Minibinder design against a DUF3108 domain-containing protein

The target was a DUF3108 domain-containing protein from Chloroflexota.

Target sequence (possibly one domain of the protein): MRKIAELAGAALAWRQPSMSAEYELLAGGELAATLRFRSAWGSLATAESADGCWTFKRVGFWQTRVTVRRCEADEDIAEYKHNTWSGGGTLTLAGGREYQASTNLWQTEMTIAAGGEPLLRYRNDGVLRLSGSMEILPDAARLPELPWMAMFGWYLVVMMYRDAGTVAATTVATIGS

Starting binder sequence: LAIIIRALRFIANKGNNIIDYYDDRAYAAAGGDDDDDRYYNEYEPITASDIRRYLRFVEYVIRLIL

Here is the predicted structure of the unmutated complex.
Amino acid sequence: MRKIAELAGAALAWRQPSMSAEYELLAGGELAATLRFRSAWGSLATAESADGCWTFKRVGFWQTRVTVRRCEADEDIAEYKHNTWSGGGTLTLAGGREYQASTNLWQTEMTIAAGGEPLLRYRNDGVLRLSGSMEILPDAARLPELPWMAMFGWYLVVMMYRDAGTVAATTVATIGS
Amino acid sequence: LAIIIRALRFIANKGNNIIDYYDDRAYAAAGGDDDDDRYYNEYEPITASDIRRYLRFVEYVIRLIL
């Protein structure tokens, strides 16, 4: 597998290969990374690539946050604070660097940027199985945090898809009661 | 239109937070692979009051749409 920094400018596609909680990132048909959830209902996910292994976990109720850790570690290397109303949020690294996640109203596209400069773009286009694309922009290729940050943005896109399913289920349950 | 979409997004996020909370408890009770007990210790539990407030908001949004 190639390291994620080597994939800048490449055509990147991601897919859910089965109805499981597992996702694959492909570069020209070759596997580049995996994103695996612990369960179909939970938010703990493990992201793996040639660069390493990281976990993402959503925490909190009224204030939604996401932690980023190395696999087998109990210390956060970054924390994302979600703005549930806007659909985006702020990713803050331990050194104080910040990145902004944003999405369009329909949540079909997501961008991670620094100071207004886009670094990573994602699109989703799946119906039954979530799939889409990832774009690593040239300025992102030099970032030491690129491998996990690229997979983190991918995690956010998957979580947005799950939120859409929850709206449907919650609406049905409320009307049914 | 944008307000309704944002309200539905809020509902989805909090609904998933509830589901996630109980999934964490199930794995913690079973002694899960990565020992996630620290997530429970860092964050307040979801209370019955929290759930009631959430459900009242859901009902309000549904009535606004209908």
């Amino acid at each position: 597998m190639r390291k994620i920094a080597e994939l800048a400018g490449a055509a990147l596609a991601w897919r859910q290969p089965s109805m499981s909680a597992e996702y694959e990132l492909l570069a020209g048909g070759e596997l580049a990374a995996t994103l695996r959830f612990r369960s179909a209902w939970g938010s703990l996910a493990t992201a793996e690539s040639a660069d390493g292994c990281w976990t993402f976990k959503r925490v909190g109720f009224w204030q939604t946050r996401v932690t980023v850790r190395r696999c087998e570690a109990d210390e956060d290397i970054a924390e994302y604070k979600h703005n549930t109303w806007s659909g985006g949020g702020t990713l803050t690294l331990a050194g104080g660097r910040e990145y902004q996640a944003s999405t369009n109203l329909w949540q079909t596209e997501m961008t991670i940027a620094a100071g207004g400069e886009p670094l990573l773009r994602y699109r989703n286009d799946g119906v039954l199985r979530l799939s889409g694309s990832m774009e690593i922009l040239p300025d992102a290729a030099r970032l030491p945090e690129l491998p996990w940050m690229a997979m983190f943005g991918w995690y956010l896109v998957v979580m947005m898809y799950r939120d859409a399913g929850t709206v449907a289920a919650t609406t049905v349950a409320t009307i049914g009661s | 239109l944008a307000i309704i979409i944002r309200a539905l997004r809020f509902i989805a996020n909090k609904g998933n937070n509830i589901i996630d909370y109980y999934d964490d408890r199930a794995y913690a009770a079973a002694g899960g692979d990565d020992d996630d007990d620290r997530y429970y210790n860092e964050y307040e539990p979801i209370t019955a009051s929290d759930i009631r407030r959430y459900l009242r908001f859901v009902e309000y949004v549904i009535r606004l749409i209908l």

All structures and outcomes described here were predicted by computation, and none was measured.

1. The first trial made the edit Asp20Phe in binder helix 1, where the aspartate had hydrogen-bonded to target Ser43 and formed a salt bridge with target Lys57. Computed binding went up, and the variant became the parent. The ring lay against target Trp41, Gly42, Ser43, Arg58 and Met159, while binder Arg6 gained hydrogen bonds to the backbone of target Trp85 and Ser86. Covering this partly nonpolar patch was probably worth more than the lost polar pairings.

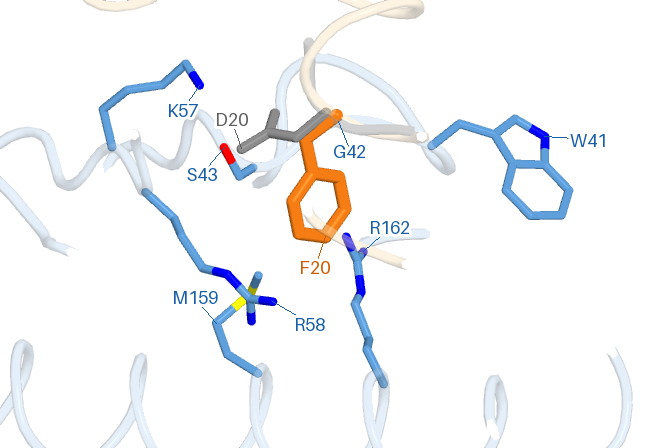
Asp20Phe, with the old side chain gray, the new one orange, and target residues including Trp41, Ser43 and Met159 blue. Only one of the repeated predictions is pictured each time, with dashes for its possible hydrogen bonds; the text follows the consensus of the predictions, so the two can differ.

2. Asn13Arg, Ile19Arg and Tyr40Asp came next. Asn13 had hydrogen-bonded to target Thr64, Thr84 and Asp163, Ile19 had touched target Trp41, and Tyr40 had rested on target Lys57 and Arg69. The variant was predicted to bind more weakly and was dropped. Arg13 reached target His82 but lost the asparagine's side-chain bonds, Arg19 stayed on the tryptophan, and Asp40 made no lasting contact. The lost bonds at position 13 were a plausible cause, though no edit was isolated.

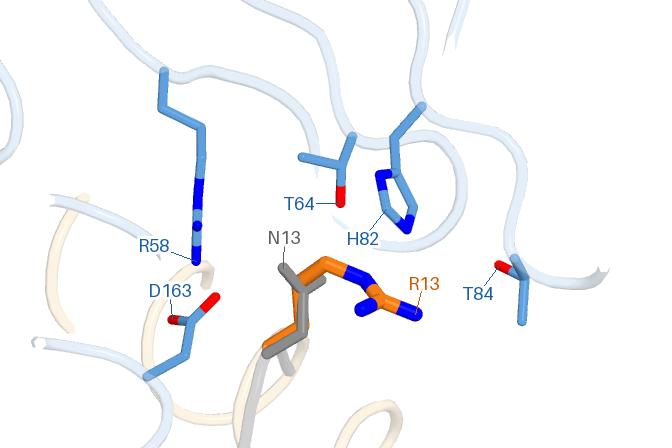
Asn13Arg among target Thr64, His82, Thr84 and Asp163.

3. This trial combined Leu8Phe, Phe10Thr and Asp50Leu. Leu8 had touched target Val167, Phe10 had met target Trp62 and Thr84, and Asp50 in helix 3 had lain against target Phe61 and Trp62, hydrogen-bonding to the latter. Computed binding fell sharply, so the parent stayed. No reliable bound arrangement emerged. Disturbing two partners of target Trp62 at once may have been responsible.

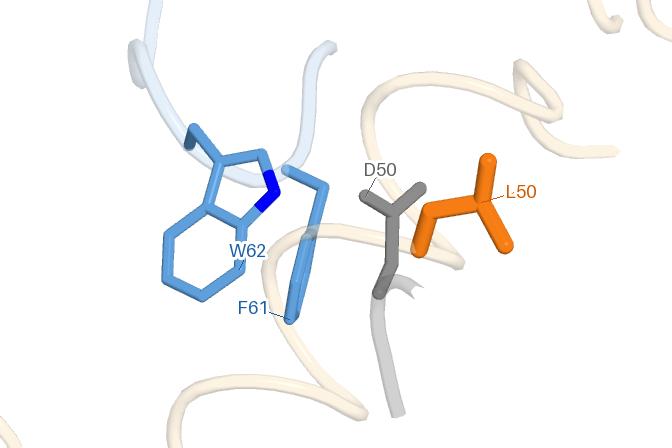
Asp50Leu beside target Phe61 and Trp62, with the variant laid onto the parent's pose.

4. Asp37Ser, Tyr40Asp and Glu44Asn altered helix 2 and the following loop. Asp37 had lacked a steady partner, Tyr40 had contacted target Lys57 and Arg69, and Glu44 had grazed target Arg65. The edits were predicted to be tolerated, with no clear gain, and were not kept. None of the new residues held on to the target. Tyr40 therefore seemed dispensable, which pointed to the arginines as the problem in trial 2.

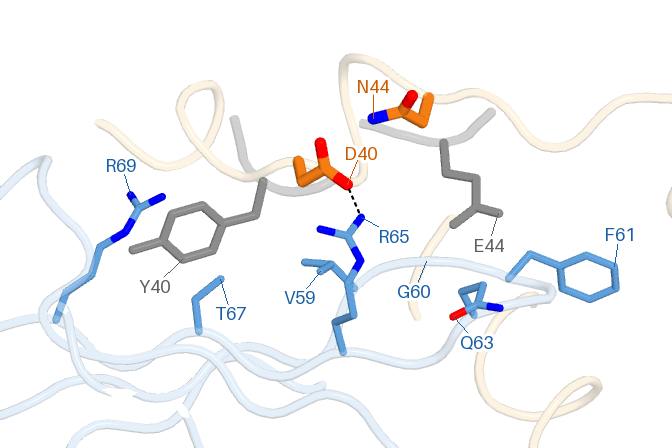
Tyr40Asp and Glu44Asn with target Val59, Arg65, Thr67 and Arg69.

5. Lys14Gly was paired with Asp37Asn. Lys14 had lain along target Phe61, Trp62 and Thr84, hydrogen-bonding to the threonine and to the backbone of both aromatic residues, whereas Asp37 had no stable contact. The pair was predicted to be damaging and was discarded. Gly14 only brushed target Phe61, and Asn37 stayed free. Losing the lysine's contacts was the likely cost, and glycine may also have loosened the helix.

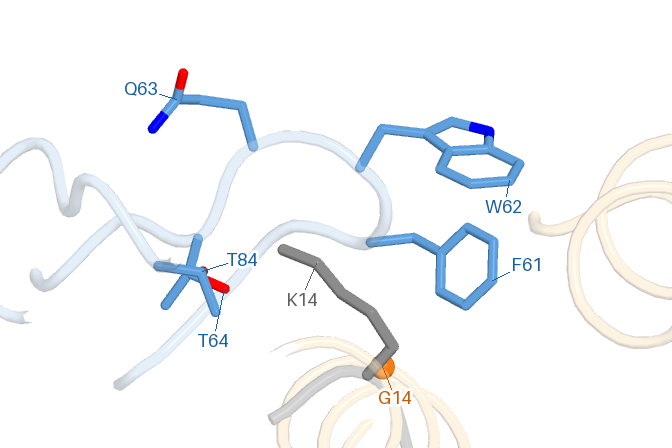
Lys14Gly near target Phe61, Trp62 and Thr84.

6. The edits were Asn13Tyr, Gly15Gln and Glu44Gln. Asn13 had bonded to target Thr64, Thr84 and Asp163, Gly15 had no regular partner, and Glu44 had skimmed target Arg65. Computed binding was about unchanged, and the parent was retained. Tyr13 fitted against target Arg58, Thr64, His82, Thr84 and Asp163, while Gln15 touched target Thr166 and hydrogen-bonded to target Thr170. These gains may have offset the loss of the asparagine's hydrogen bonds.

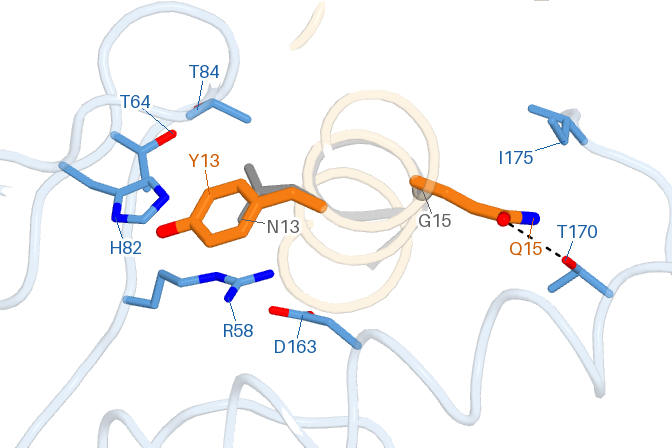
Asn13Tyr and Gly15Gln with target Arg58, His82, Asp163 and Thr170.

7. Lys14Asn, Asn17Leu and Glu44Gln were tried together. Lys14 had held the target loop at Phe61 and Trp62, and Glu44 had just reached target Arg65. Asn17 had hydrogen-bonded to target Arg58 and Thr64 and to the backbone of target Gly60 and Phe61. The variant was predicted to bind far more weakly and was rejected. It could not be placed on the target with any certainty. Since Glu44Gln had been tolerated in trial 6, the helix 1 edits were the likelier cause, particularly as a leucine side chain cannot hydrogen-bond.

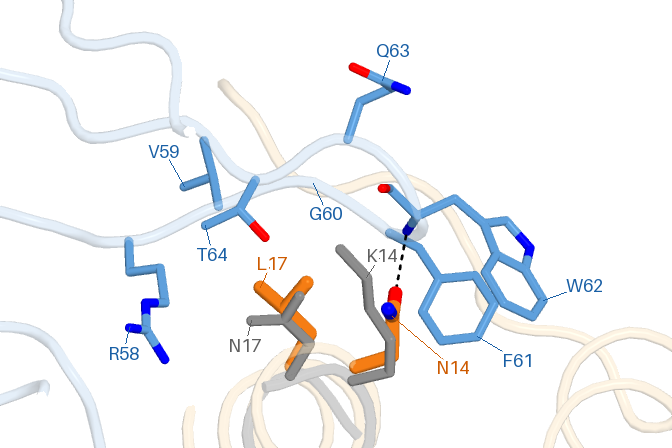
Asn17Leu and Lys14Asn beside the target stretch from Arg58 to Thr64.

8. Ala2Glu, Asp23Tyr and Tyr27Arg changed both ends of helix 1. Ala2 had touched target Leu105, Asp23 had bonded to target Ser39 and met target Trp41 and Gly42, and Tyr27 had leaned on target Arg38. The set was predicted to be advantageous and became the parent. Glu2 and Tyr23 kept their predecessors' contacts, with the ring also covering target Ser39, and binder Tyr43 gained hydrogen bonds to target Lys57 and Arg58. The added aromatic surface may have helped. Arg27 sat near the similarly charged target Arg38, which did not explain the gain.

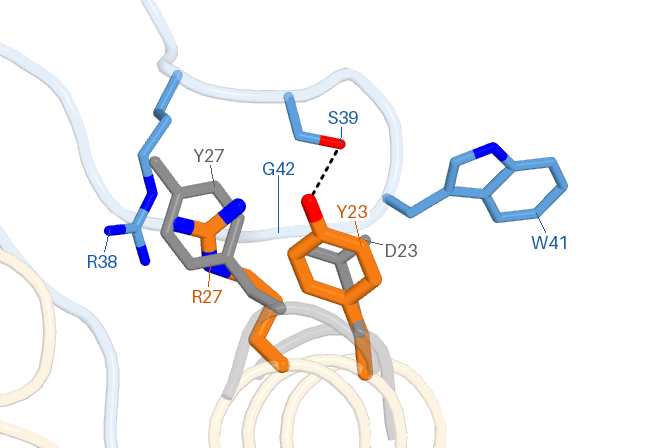
Asp23Tyr and Tyr27Arg with target Arg38, Ser39, Trp41 and Gly42.

9. This trial made Asn13Lys, Asn16His and Tyr43Leu. All three old residues had formed hydrogen bonds: Asn13 to target Thr64, Thr84 and Asp163, Asn16 to target Arg162, Asp163 and Thr166, and Tyr43 to target Lys57 and Arg58. Computed binding went down steeply, and the edits were abandoned. With no dependable complex to inspect, one possible reason was that the larger side chains broke the polar network around target Asp163.

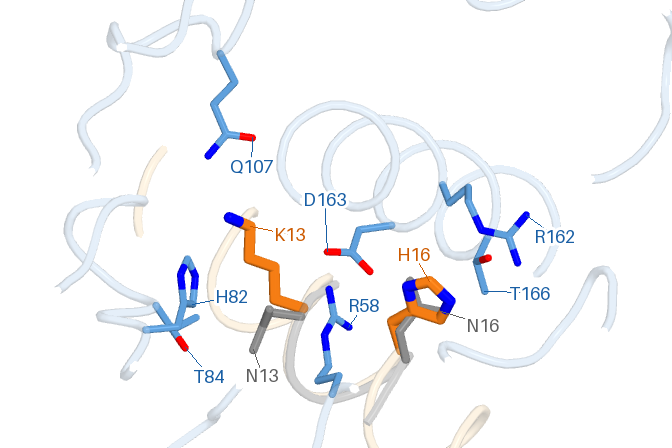
Asn13Lys and Asn16His near target Thr84, Arg162, Asp163 and Thr166.

10. Arg27Pro, Asp36Asn and Glu42Met each removed a charge. Arg27 had been close to target Arg38, with which Asp36 had formed a salt bridge, and Glu42 had paired with target Arg69. The combination was predicted to be severely damaging, and the parent stood. Pro27 lost touch with the target, Asn36 made only a hydrogen bond to target Arg38, and Met42 lay on target Thr67. Proline may have distorted helix 1, since nearby Tyr23 also lost contacts, and the missing salt bridges could have added to the cost.

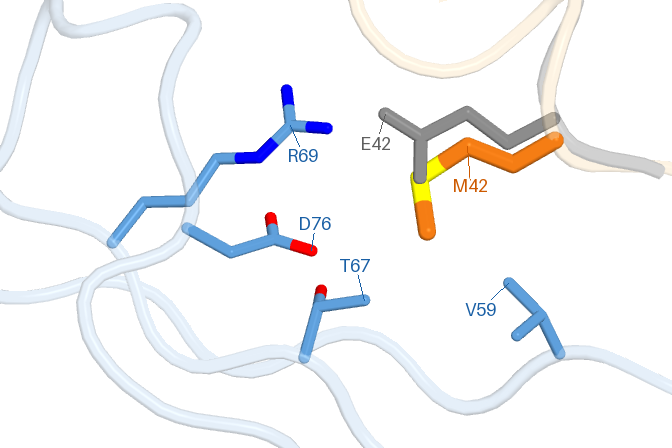
Glu42Met among target Val59, Thr67, Arg69 and Asp76.

11. Asn13Arg, Ile19Tyr and Glu42Leu followed. Asn13 had bonded to target Thr64, Thr84 and Asp163, Ile19 had grazed target Trp41, and Glu42 had bridged to target Arg69. Computed binding went down, and nothing was carried forward. Arg13 formed a salt bridge with target Asp163 but lay close to target Arg58. Tyr19 rested on target Trp41, which binder Phe20 no longer touched, and Leu42 met target Val59. Repulsion between the arginines or poorer seating of Phe20 may have outweighed the new contacts.

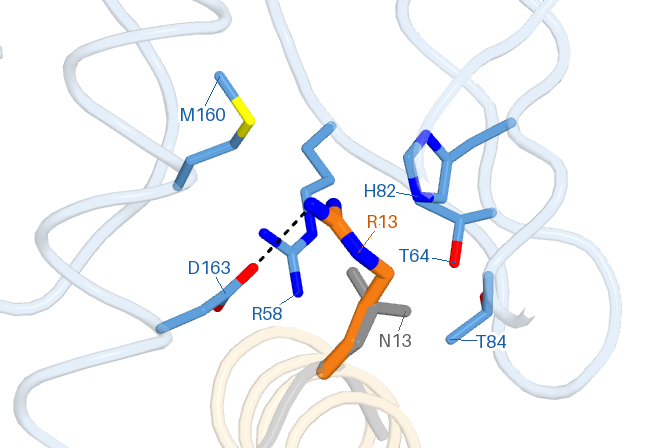
Asn13Arg with target Arg58, His82, Thr84 and Asp163.

12. Asn16Gln was combined with the reversion Phe20Asp. Asn16 had bonded to target Arg162, Asp163 and Thr166, and Phe20 had covered the patch around target Trp41 and Met159. The variant was predicted to bind more weakly and was set aside. Gln16 touched target Arg58 but kept only the bond to target Thr166, while Asp20 contacted just target Ser43. Losing the ring probably mattered, as trial 1 suggested, although the longer amide may have contributed.

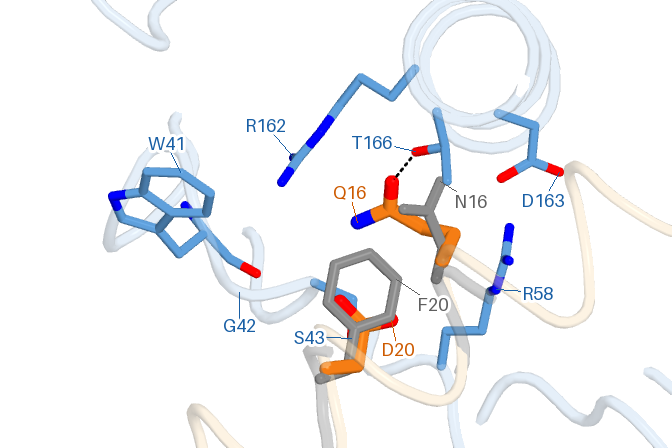
Phe20Asp and Asn16Gln with target Trp41, Ser43, Arg58 and Thr166.

13. Glu2Arg and Tyr43Leu were tried next. Glu2 had touched target Leu105, and Tyr43 had rested on target Val59 while bonding to target Lys57 and Arg58. The pair was predicted to be tolerated but did not displace the parent. Arg2 stayed on target Leu105, and Leu43 made no persistent contact. New contacts from helix 2 may have compensated, and the result suggested that the asparagine edits had driven the loss in trial 9.

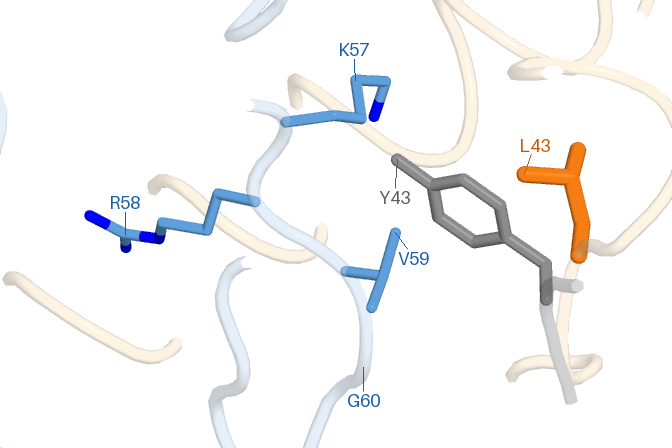
Tyr43Leu beside target Lys57, Arg58, Val59 and Gly60.

14. Arg38Tyr and Glu42Lys both lay in helix 2. Binder Arg38 had touched target Asp74 while close to the positive target Arg69, and Glu42 had paired with that arginine while close to the negative target Asp76. The variant was predicted to bind more tightly and became the parent. Tyr38 lay against target Arg69 and hydrogen-bonded to target Asp76. Lys42 formed a salt bridge with the same aspartate and touched target Val59, and binder Asp35 took over the pairing with target Arg69. Relief of both charge conflicts was the likely benefit, though neither edit was tested alone.

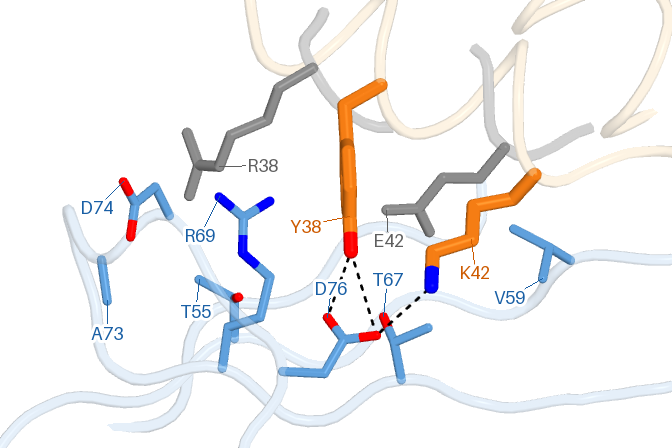
Glu42Lys and Arg38Tyr with target Val59, Arg69, Asp74 and Asp76.

15. The edits were Glu2Met, Phe20Met and Tyr39Glu. Glu2 had met target Leu105, Phe20 had covered the target's Trp41 patch, and Tyr39 had lain on target Leu44 and Lys57 while bonding to target Arg69. Computed binding declined, so the parent remained. Met2 kept its contact, Met20 missed target Trp41, and Glu39 found no stable partner. Binder Asp35 and Asp36 also lost their salt bridges. Removing either aromatic ring could have accounted for the decline.

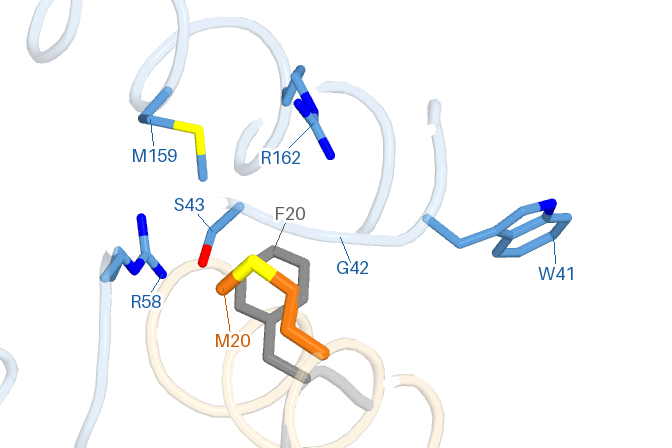
Phe20Met among target Trp41, Ser43, Arg58 and Met159.

16. This trial made Glu2Met, Arg27Leu and Arg53Leu, at positions that had touched target Leu105, Arg38 and Trp62, respectively. The set was predicted to be strongly damaging and was not adopted. Met2 and Leu53 retained their partners, while Leu27 only brushed target Arg38. These small contact changes did not explain so large a loss.

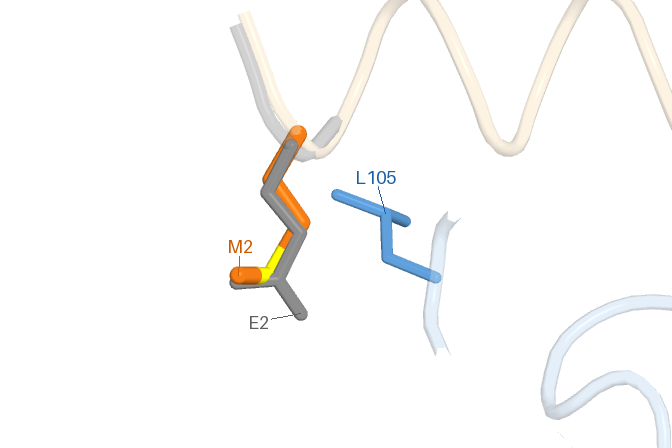
Glu2Met beside target Leu105.

The best design came from trial 14 and carried Ala2Glu, Asp20Phe, Asp23Tyr, Tyr27Arg, Arg38Tyr and Glu42Lys. It was predicted to bind far more tightly than the start, with a confidently modelled interface.

Final binder sequence: LEIIIRALRFIANKGNNIIFYYYDRARAAAGGDDDDDYYYNKYEPITASDIRRYLRFVEYVIRLIL

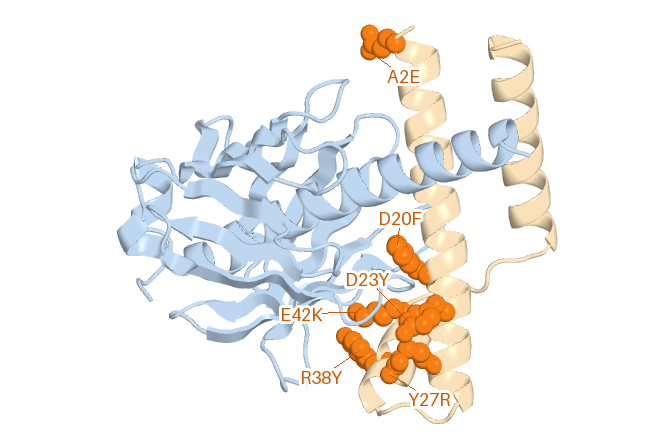
The final complex, with the target pale blue, the binder pale orange and the side chains that differ from the start as orange spheres.

The predictions favored a polar center on binder helix 1. Asn13, Lys14, Asn16 and Asn17 together hydrogen-bonded to the target's Arg58 to Thr64 stretch and its Thr84, Asp163 and Thr166. Aromatic residues flanked this center, with Phe10 on target Trp62 and Phe20 and Tyr23 near target Trp41. Only Phe20 had its benefit isolated. Binder Asp50 and Arg53 also met target Trp62, and on helix 2 the predictions favored Tyr38, Tyr39 and complementary charges: Lys42 for target Asp76, and Asp35 and Asp36 for target Arg69 and Arg38.

Binder positions 37, 40, 43 and 44 appeared more permissive, and position 13 accepted tyrosine in one combination. On the evidence of grouped edits, the predictions argued against a positive charge at position 13, against replacing Lys14, Asn16 or Asn17, against proline or leucine at position 27, against nonpolar residues at position 42, and against disturbing the binder residues around target Phe61 and Trp62.